Reading the interface between a minibinder and a DUF4240 protein

The starting design is a 63-residue minibinder that lays two helices against an acidic face of its target, a DUF4240 domain-containing protein from Bacteroidota. Every structure and outcome here is a computed prediction, and none comes from an assay.

Target sequence: MTEEKFWEIIEKSWQDSPELKKQRDEANNDENSLEQLSYQLEEDITENYIKRLSKLKKEELTKFIHILEERIYHIDRKEIHTYTDGSDDGFLYCRCFILGMGKSYYELIDKTPSKAKFDLEAEGFGFSAYQVYEELFNEEFDRYSKHSMESCSNSEGWIE

Starting binder: MSLEEFADDELGRFLYHYMVRRFAEGKGVSEHALERMLRRLERRDPSGRAARAMRRLYEELRR

Here is the predicted structure of the unmutated complex.
């Protein structure tokens, strides 16, 4: 499992719903379009994503989740919080949305936090991989062993 | 039936049609998704009318 394959799985989950993928690709950072997509990300896209993750072997899903945790940790920064958050719990869920929208959107917000939109959340997408792991293997995933997804855990992103 | 309560709100109209479509497909919506819809509708319509209309729609569709 590589970071490139990580993003490929997310992209294929959108490709499994071609009309939704088209809506995402044509949204042009429009707040109303992105908000509508946030509901479909949590439901329709997450369903596709769960099916694809359920095919991974234990070691590959473990590595996938470690990359997921690190990518959420990476965007745990004050500047991104400024343009996304209505609460501390909500910031984690907003970062789940940024990741779930795919690599292009993630990189846009990573480089240009002011392009983010307020209160767009995808908790259901962001936590679904843990549920897949626990159902497939009948054991709890050892969460945050390398990177924490919790808000403010990336101390370098909150300096000053 | 309840669509008129969302007539002037693009998100409200989208959520109405989305809810109806999900139930027509036999998929429904999760409780988490419903709670987020209601929260967002309350922010856009502080009177609570839109959120109550959406909850009524959900209850009717899930029967």
């Amino acid at each position: 499992m590589t970071e490139e394959k990580f993003w490929e799985i997310i992209e294929k989950s959108w490709q499994d719903s071609p009309e939704l993928k088209k809506q995402r690709d044509e949204a042009n950072n429009d707040e109303n379009s992105l908000e509508q997509l946030s509901y479909q990300l949590e439901e329709d896209i997450t369903e596709n994503y769960i099916k694809r993750l359920s095919k991974l072997k234990k070691e590959e899903l473990t590595k996938f989740i470690h990359i997921l945790e690190e990518r959420i940790y990476h965007i745990d920064r004050k500047e991104i919080h400024t343009y996304t958050d209505g609460s501390d719990d909500g910031f984690l869920y907003c970062r789940c949305f940024i990741l779930g929208m795919g690599k292009s959107y993630y990189e846009l917000i990573d480089k240009t936090p002011s392009k983010a939109k307020f209160d767009l959340e995808a908790e259901g997408f962001g936590f679904s991989a843990y549920q897949v792991y626990e159902e497939l293997f009948n054991e709890e995933f050892d969460r945050y062993s390398k990177h924490s997804m919790e808000s403010c855990s990336n101390s370098e992103g909150w300096i000053e | 039936m309840s669509l008129e309560e969302f007539a002037d709100d693009e998100l409200g109209r989208f959520l109405y049609h989305y809810m109806v479509r999900r139930f027509a497909e036999g998929k429904g919506v999760s409780e988490h998704a419903l709670e987020r819809m209601l929260r967002r509708l309350e922010r856009r319509d502080p009177s609570g009318r839109a959120a109550r209309a959406m909850r009524r729609l959900y209850e009717e569709l899930r029967r």

On the binder's first helix, Leu11, Phe14, Leu15 and Tyr18 rest along the target stretch from Glu35 to Gln40, while Arg21 and Arg22 pair with acids farther along. From the second helix, Arg36, Arg39, Arg40 and Arg43 form salt bridges with target Glu42, Glu121, Glu35 and Asp119, respectively. All mutations are in the binder, and each mutant is made from and compared with the running best, initially this design.

1. What happens with p.Phe14Arg and p.Tyr18Arg, when both rings lie against target Gln40 and Phe14 also meets Gln36? The mutant ranks far lower, and no reliable binding arrangement emerges. Positive charge apparently cannot replace aromatic packing here, even on an acidic target, though the two effects cannot be separated.

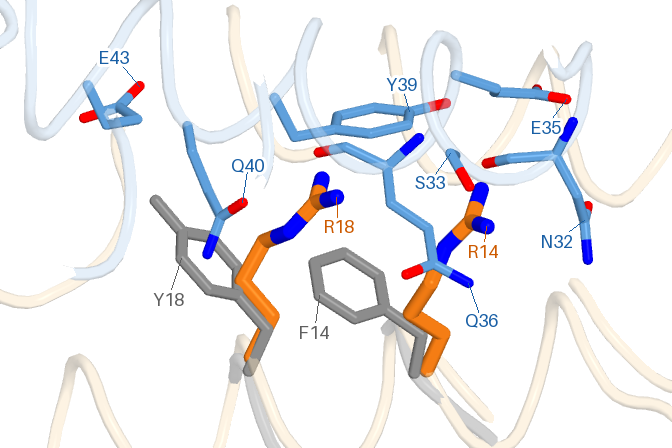
p.Phe14Arg and p.Tyr18Arg laid onto the earlier pose near target Gln36, Tyr39 and Gln40, with old side chains gray, new ones orange and target residues blue. Dashes in these pictures mark polar contacts in a single prediction; the description keeps to bonds found in a majority of the models.

2. How does p.Tyr18Ala fare alone, trimming the ring that leans on target Gln40? Predicted binding is much weaker, and the binder cannot be placed with confidence. A methyl group probably leaves too little surface to support this part of the interface.

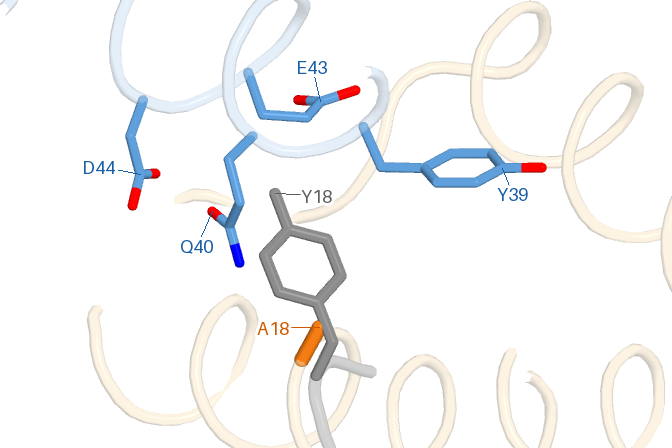
p.Tyr18Ala beside target Tyr39, Gln40, Glu43 and Asp44.

3. What follows from p.Leu11Asn and p.Leu15Ala, replacing leucines that contact target Glu35 and Tyr39, respectively? The mutant ranks higher and becomes the running best. The binder shifts: Asn11 hydrogen-bonds to target Glu35, Gln36 and the backbone of Asn32, while Ala15 still meets Tyr39. Binder Phe14 and Tyr18 leave target Gln40, the former gaining Tyr39 and the latter Glu42 and Glu43. An amide plausibly suits this polar patch and a small neighbor may allow closer seating, but neither earns the credit alone.

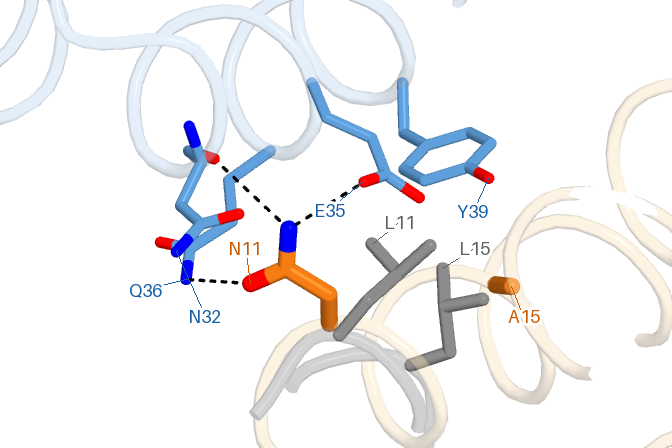
p.Leu11Asn and p.Leu15Ala among target Asn32, Glu35, Gln36 and Tyr39.

4. Does p.Ala33Glu matter, given that Ala33 now has no stable contact with the target? Predicted binding is much stronger, and the mutation is carried forward. Glu33 finds no steady partner either, while binder Tyr18 loses a hydrogen bond to target Glu42 and binder Arg21 a salt bridge to Glu47. The contacts do not explain the gain.

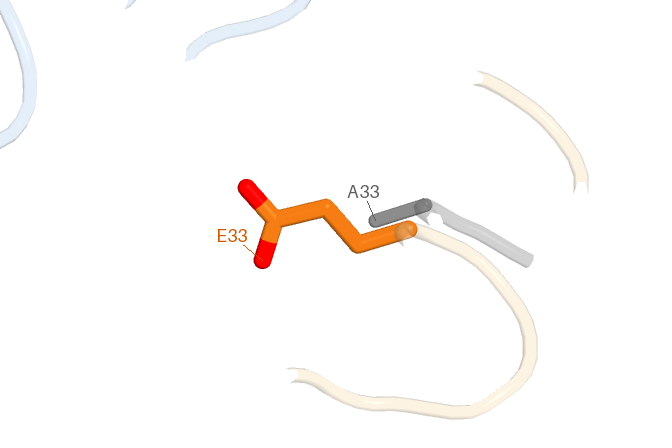
p.Ala33Glu, with no target residue near enough to draw.

5. And p.Glu42Ala, at another binder position with no lasting target contact? This mutant ranks far lower. Ala42 also stays off the interface, but binder Asn11 loses its hold on target Asn32 and a hydrogen bond to Glu35, while binder Arg40, Arg43 and Arg44 gain contacts. The effect seems indirect, perhaps because the glutamate steadies its own arginine-rich helix.

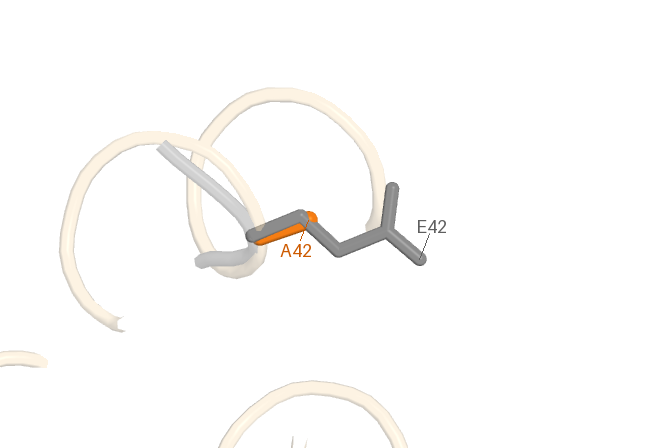
p.Glu42Ala, with the old binder laid onto the new pose and no target residue near enough to draw.

6. What about p.Phe14Leu with p.Arg40Glu? Phe14 rests on target Gln36 and Tyr39, and Arg40 pairs with target Glu31 and Glu35 and hydrogen-bonds to the Phe118 backbone. Predicted binding is far weaker, with no dependable pose. An acid facing two acids is a likely cause, although the lost ring may contribute.

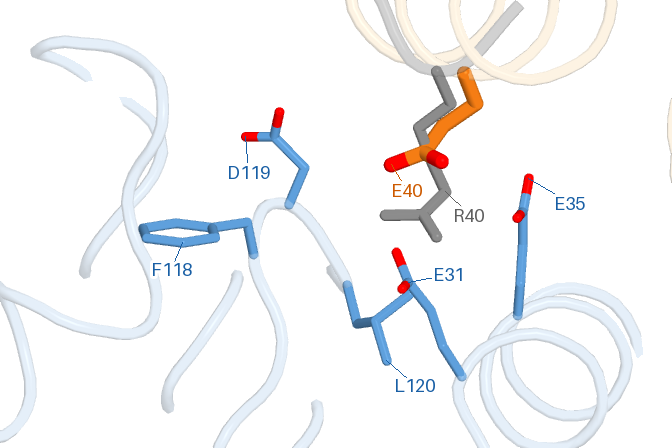
p.Arg40Glu near target Glu31, Glu35, Phe118 and Asp119.

7. How does the running best take p.Asn11Leu and p.Ala15Leu? Asn11 hydrogen-bonds to target Asn32, Glu35 and Gln36, and Ala15 sits against Tyr39. With the original leucines restored, the design ranks far lower and its placement is uncertain. Leucine cannot make the amide's hydrogen bonds, and extra bulk at 15 may obstruct the shifted arrangement.

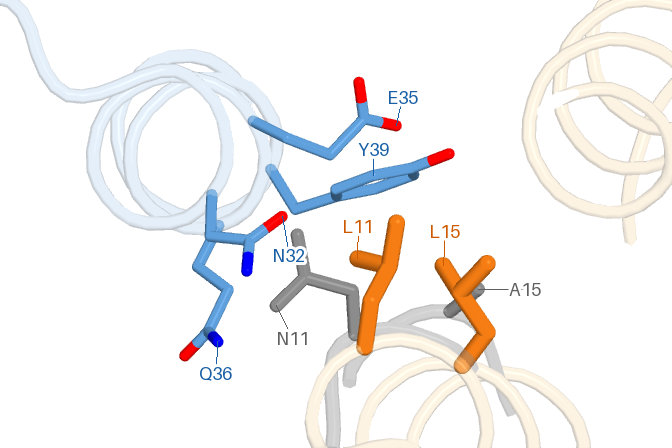
p.Asn11Leu and p.Ala15Leu beside target Asn32, Glu35, Gln36 and Tyr39.

8. Where do p.Glu25Gln and p.Arg36Asp lead? Glu25 lies near the like charge of target Glu43, while Arg36 pairs with target Glu121 and hydrogen-bonds to the Asp119 backbone. Predicted binding falls steeply, and no convincing complex forms. Any relief from neutralizing position 25 is probably outweighed by losing the arginine and putting an acid beside an acidic loop.

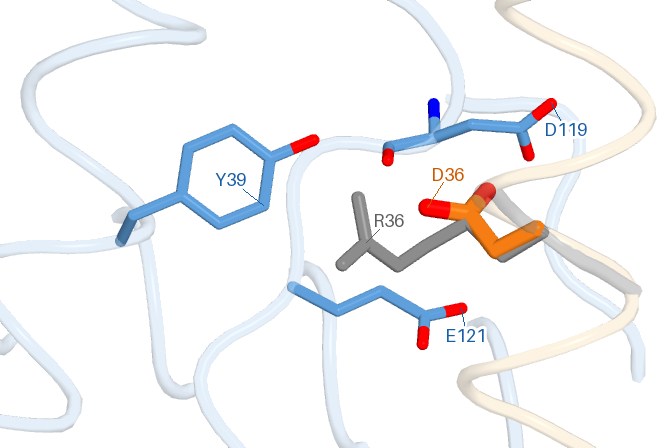
p.Arg36Asp laid onto the earlier pose near target Tyr39, Asp119 and Glu121.

9. What if p.Asn11Asp accompanies p.Ala15Leu, changing the amide bonded to target Asn32, Glu35 and Gln36 and the methyl group on Tyr39? The mutant ranks much lower, without a trustworthy pose. Aspartate keeps asparagine's shape but lacks its hydrogen-bond donor and may repel target Glu35. Leu15, shared with mutant 7, could also be responsible.

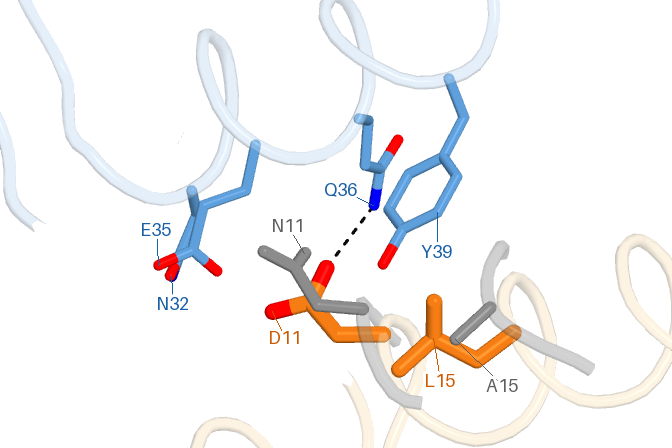
p.Asn11Asp and p.Ala15Leu near target Asn32, Glu35, Gln36 and Tyr39.

10. What comes of p.Met37Ile and p.Arg40Met, when Met37 only grazes target Tyr39 and Arg40 engages target Glu31, Glu35 and Phe118? Predicted binding is stronger, making this the running best. Ile37 settles against target Tyr39, and Met40 lies along Glu35. Binder Arg36 trades its salt bridge with target Glu121 for one with Glu35 and adds a hydrogen bond to Tyr39. Better packing and this rearrangement may together repay the charge lost at 40.

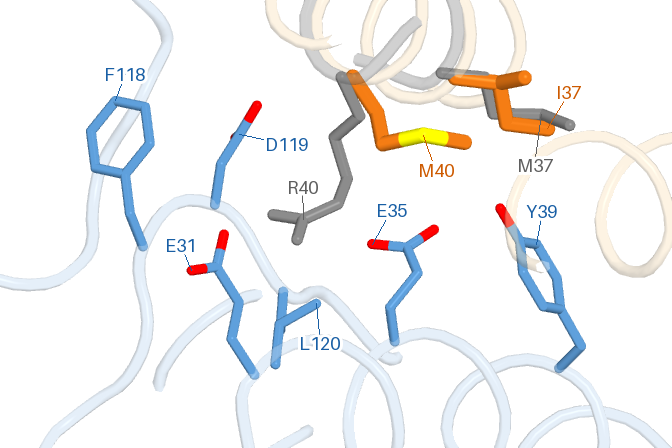
p.Met37Ile and p.Arg40Met near target Glu31, Glu35, Tyr39 and Asp119.

11. How do p.Phe14Leu and p.Tyr18Thr compare with the rings they replace? Phe14 covers target Gln36 and Tyr39, and Tyr18 spans Tyr39, Glu42 and Glu43. The mutant ranks far lower. Leu14 retains only target Gln36 and Thr18 only Tyr39, while binder Arg36 loses its bonds to Glu35 and Tyr39. The smaller side chains seem unable to cover the same surface.

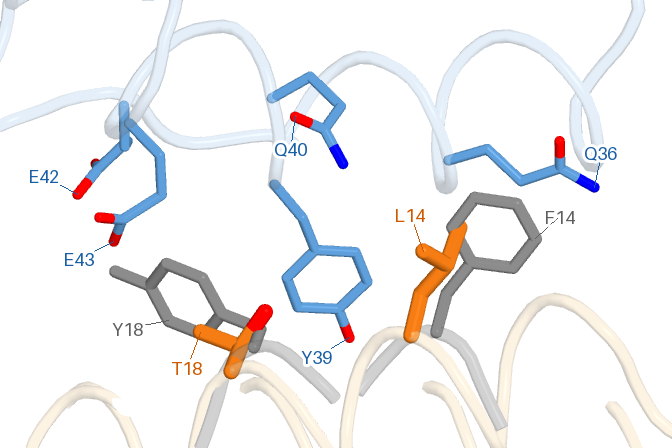
p.Phe14Leu and p.Tyr18Thr along target Gln36, Tyr39, Glu42 and Glu43.

12. What does p.Phe14Lys do alone, in place of the ring on target Gln36 and Tyr39? Predicted binding is weaker. Lys14 reaches both residues, yet binder Asn11 rearranges its hydrogen bonds and binder Arg36 again loses its bonds to target Glu35 and Tyr39. A flat, rigid ring probably seats the helix better than a flexible chain.

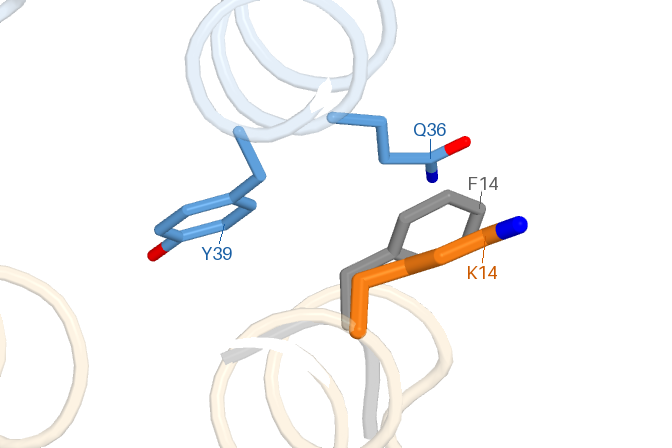
p.Phe14Lys against target Gln36 and Tyr39.

13. What of p.Glu10Gln and p.Arg44Asn, where Glu10 just brushes target Gln36 and Arg44 hydrogen-bonds to target Asn32? This pair ranks lower. Gln10 has no steady partner, Asn44 bonds to target Glu35 instead, and binder Asn11 loses contact with Asn32 and its packing on Glu35. A looser hold around target Asn32 may outweigh new contacts at Asp119 and Glu121.

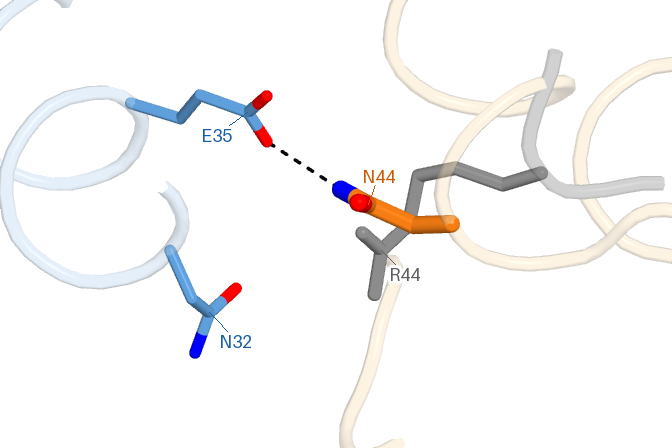
p.Arg44Asn near target Asn32 and Glu35.

14. How does the interface respond to p.Arg21Lys and p.Arg39Trp? Arg21 pairs with target Glu43 and Asp44, while Arg39 pairs with Asp119, lies on Gly86 and Ser87, and hydrogen-bonds to the Gly86 backbone. Predicted binding is much weaker. Lys21 keeps only the salt bridge to target Asp44, and Trp39 scarcely reaches Asp119. Arginine's ability to engage several partners at once probably matters at one or both sites.

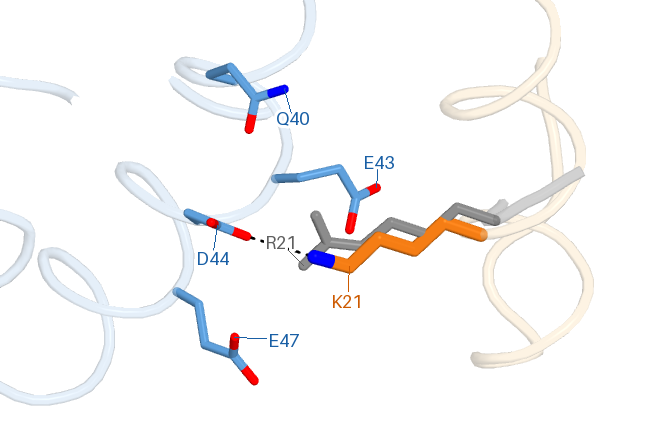
p.Arg21Lys near target Gln40, Glu43, Asp44 and Glu47.

15. What results from p.Asn11Leu with p.Ala15Tyr, when Asn11 hydrogen-bonds to target Asn32 and Gln36 and Ala15 touches Tyr39? The design ranks far lower. Leu11 contacts target Asn32 and Glu35 without hydrogen bonds, and Tyr15 bonds to Glu35 and leans on Tyr39. Farther along, binder Tyr18 and Arg21 lose their packing on target Glu43, suggesting that the added bulk props the helix away.

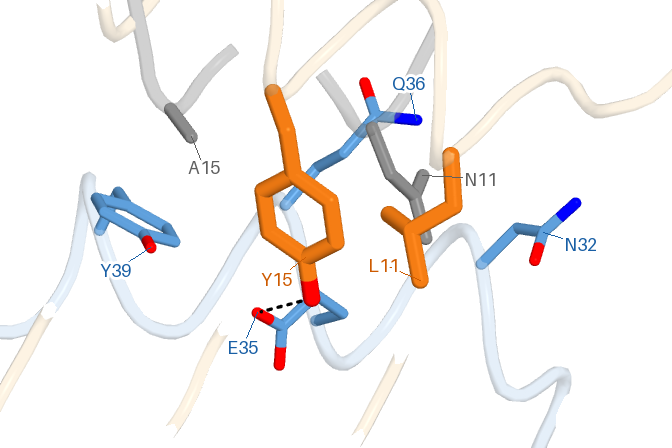
p.Asn11Leu and p.Ala15Tyr among target Asn32, Glu35, Gln36 and Tyr39.

16. What does p.Arg36Thr change, at a residue that links target Glu35 and Tyr39 to Asp119 and Glu121? Predicted binding drops sharply, and the model finds no secure placement. Threonine is presumably too short, and lacks the charge, to tie the target's helix to its acidic loop.

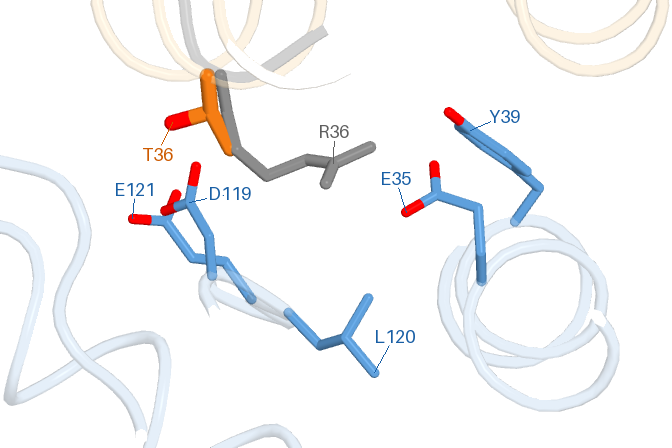
p.Arg36Thr laid onto the earlier pose near target Glu35, Tyr39, Asp119 and Glu121.

The overall best is mutant 10, carrying p.Leu11Asn, p.Leu15Ala, p.Ala33Glu, p.Met37Ile and p.Arg40Met. It ranks far higher than the starting design and has a confidently predicted interface.

Final binder: MSLEEFADDENGRFAYHYMVRRFAEGKGVSEHELERILRMLERRDPSGRAARAMRRLYEELRR

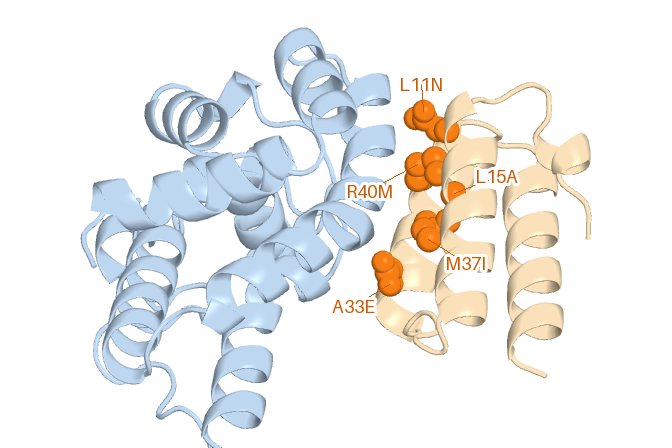
The final complex, with the target pale blue, the binder pale orange and side chains that differ from the start as orange spheres.

What does this target want? The predictions favor close packing around its Tyr39, with aromatic rings at binder positions 14 and 18, a small residue at 15 and isoleucine at 37. They also favor a neutral amide at binder position 11, facing target Asn32 and Gln36, and accept methionine at 40 against Glu35. The preferences at 11 and 15, and at 37 and 40, rest on paired mutations.

Around that center, the predictions favor arginines. Binder Arg36 has the clearest support, bridging target Glu35 and the Asp119 loop, while the evidence for Arg21, Arg39 and Arg44 comes from double mutants. Glutamates at binder positions 33 and 42 are favored too, for reasons the contacts leave open. The changes to avoid, on these predictions, are losing either ring, enlarging position 15 while giving up Asn11, shortening Arg36, and placing acids at 11, 36 or 40, where they face the target's own.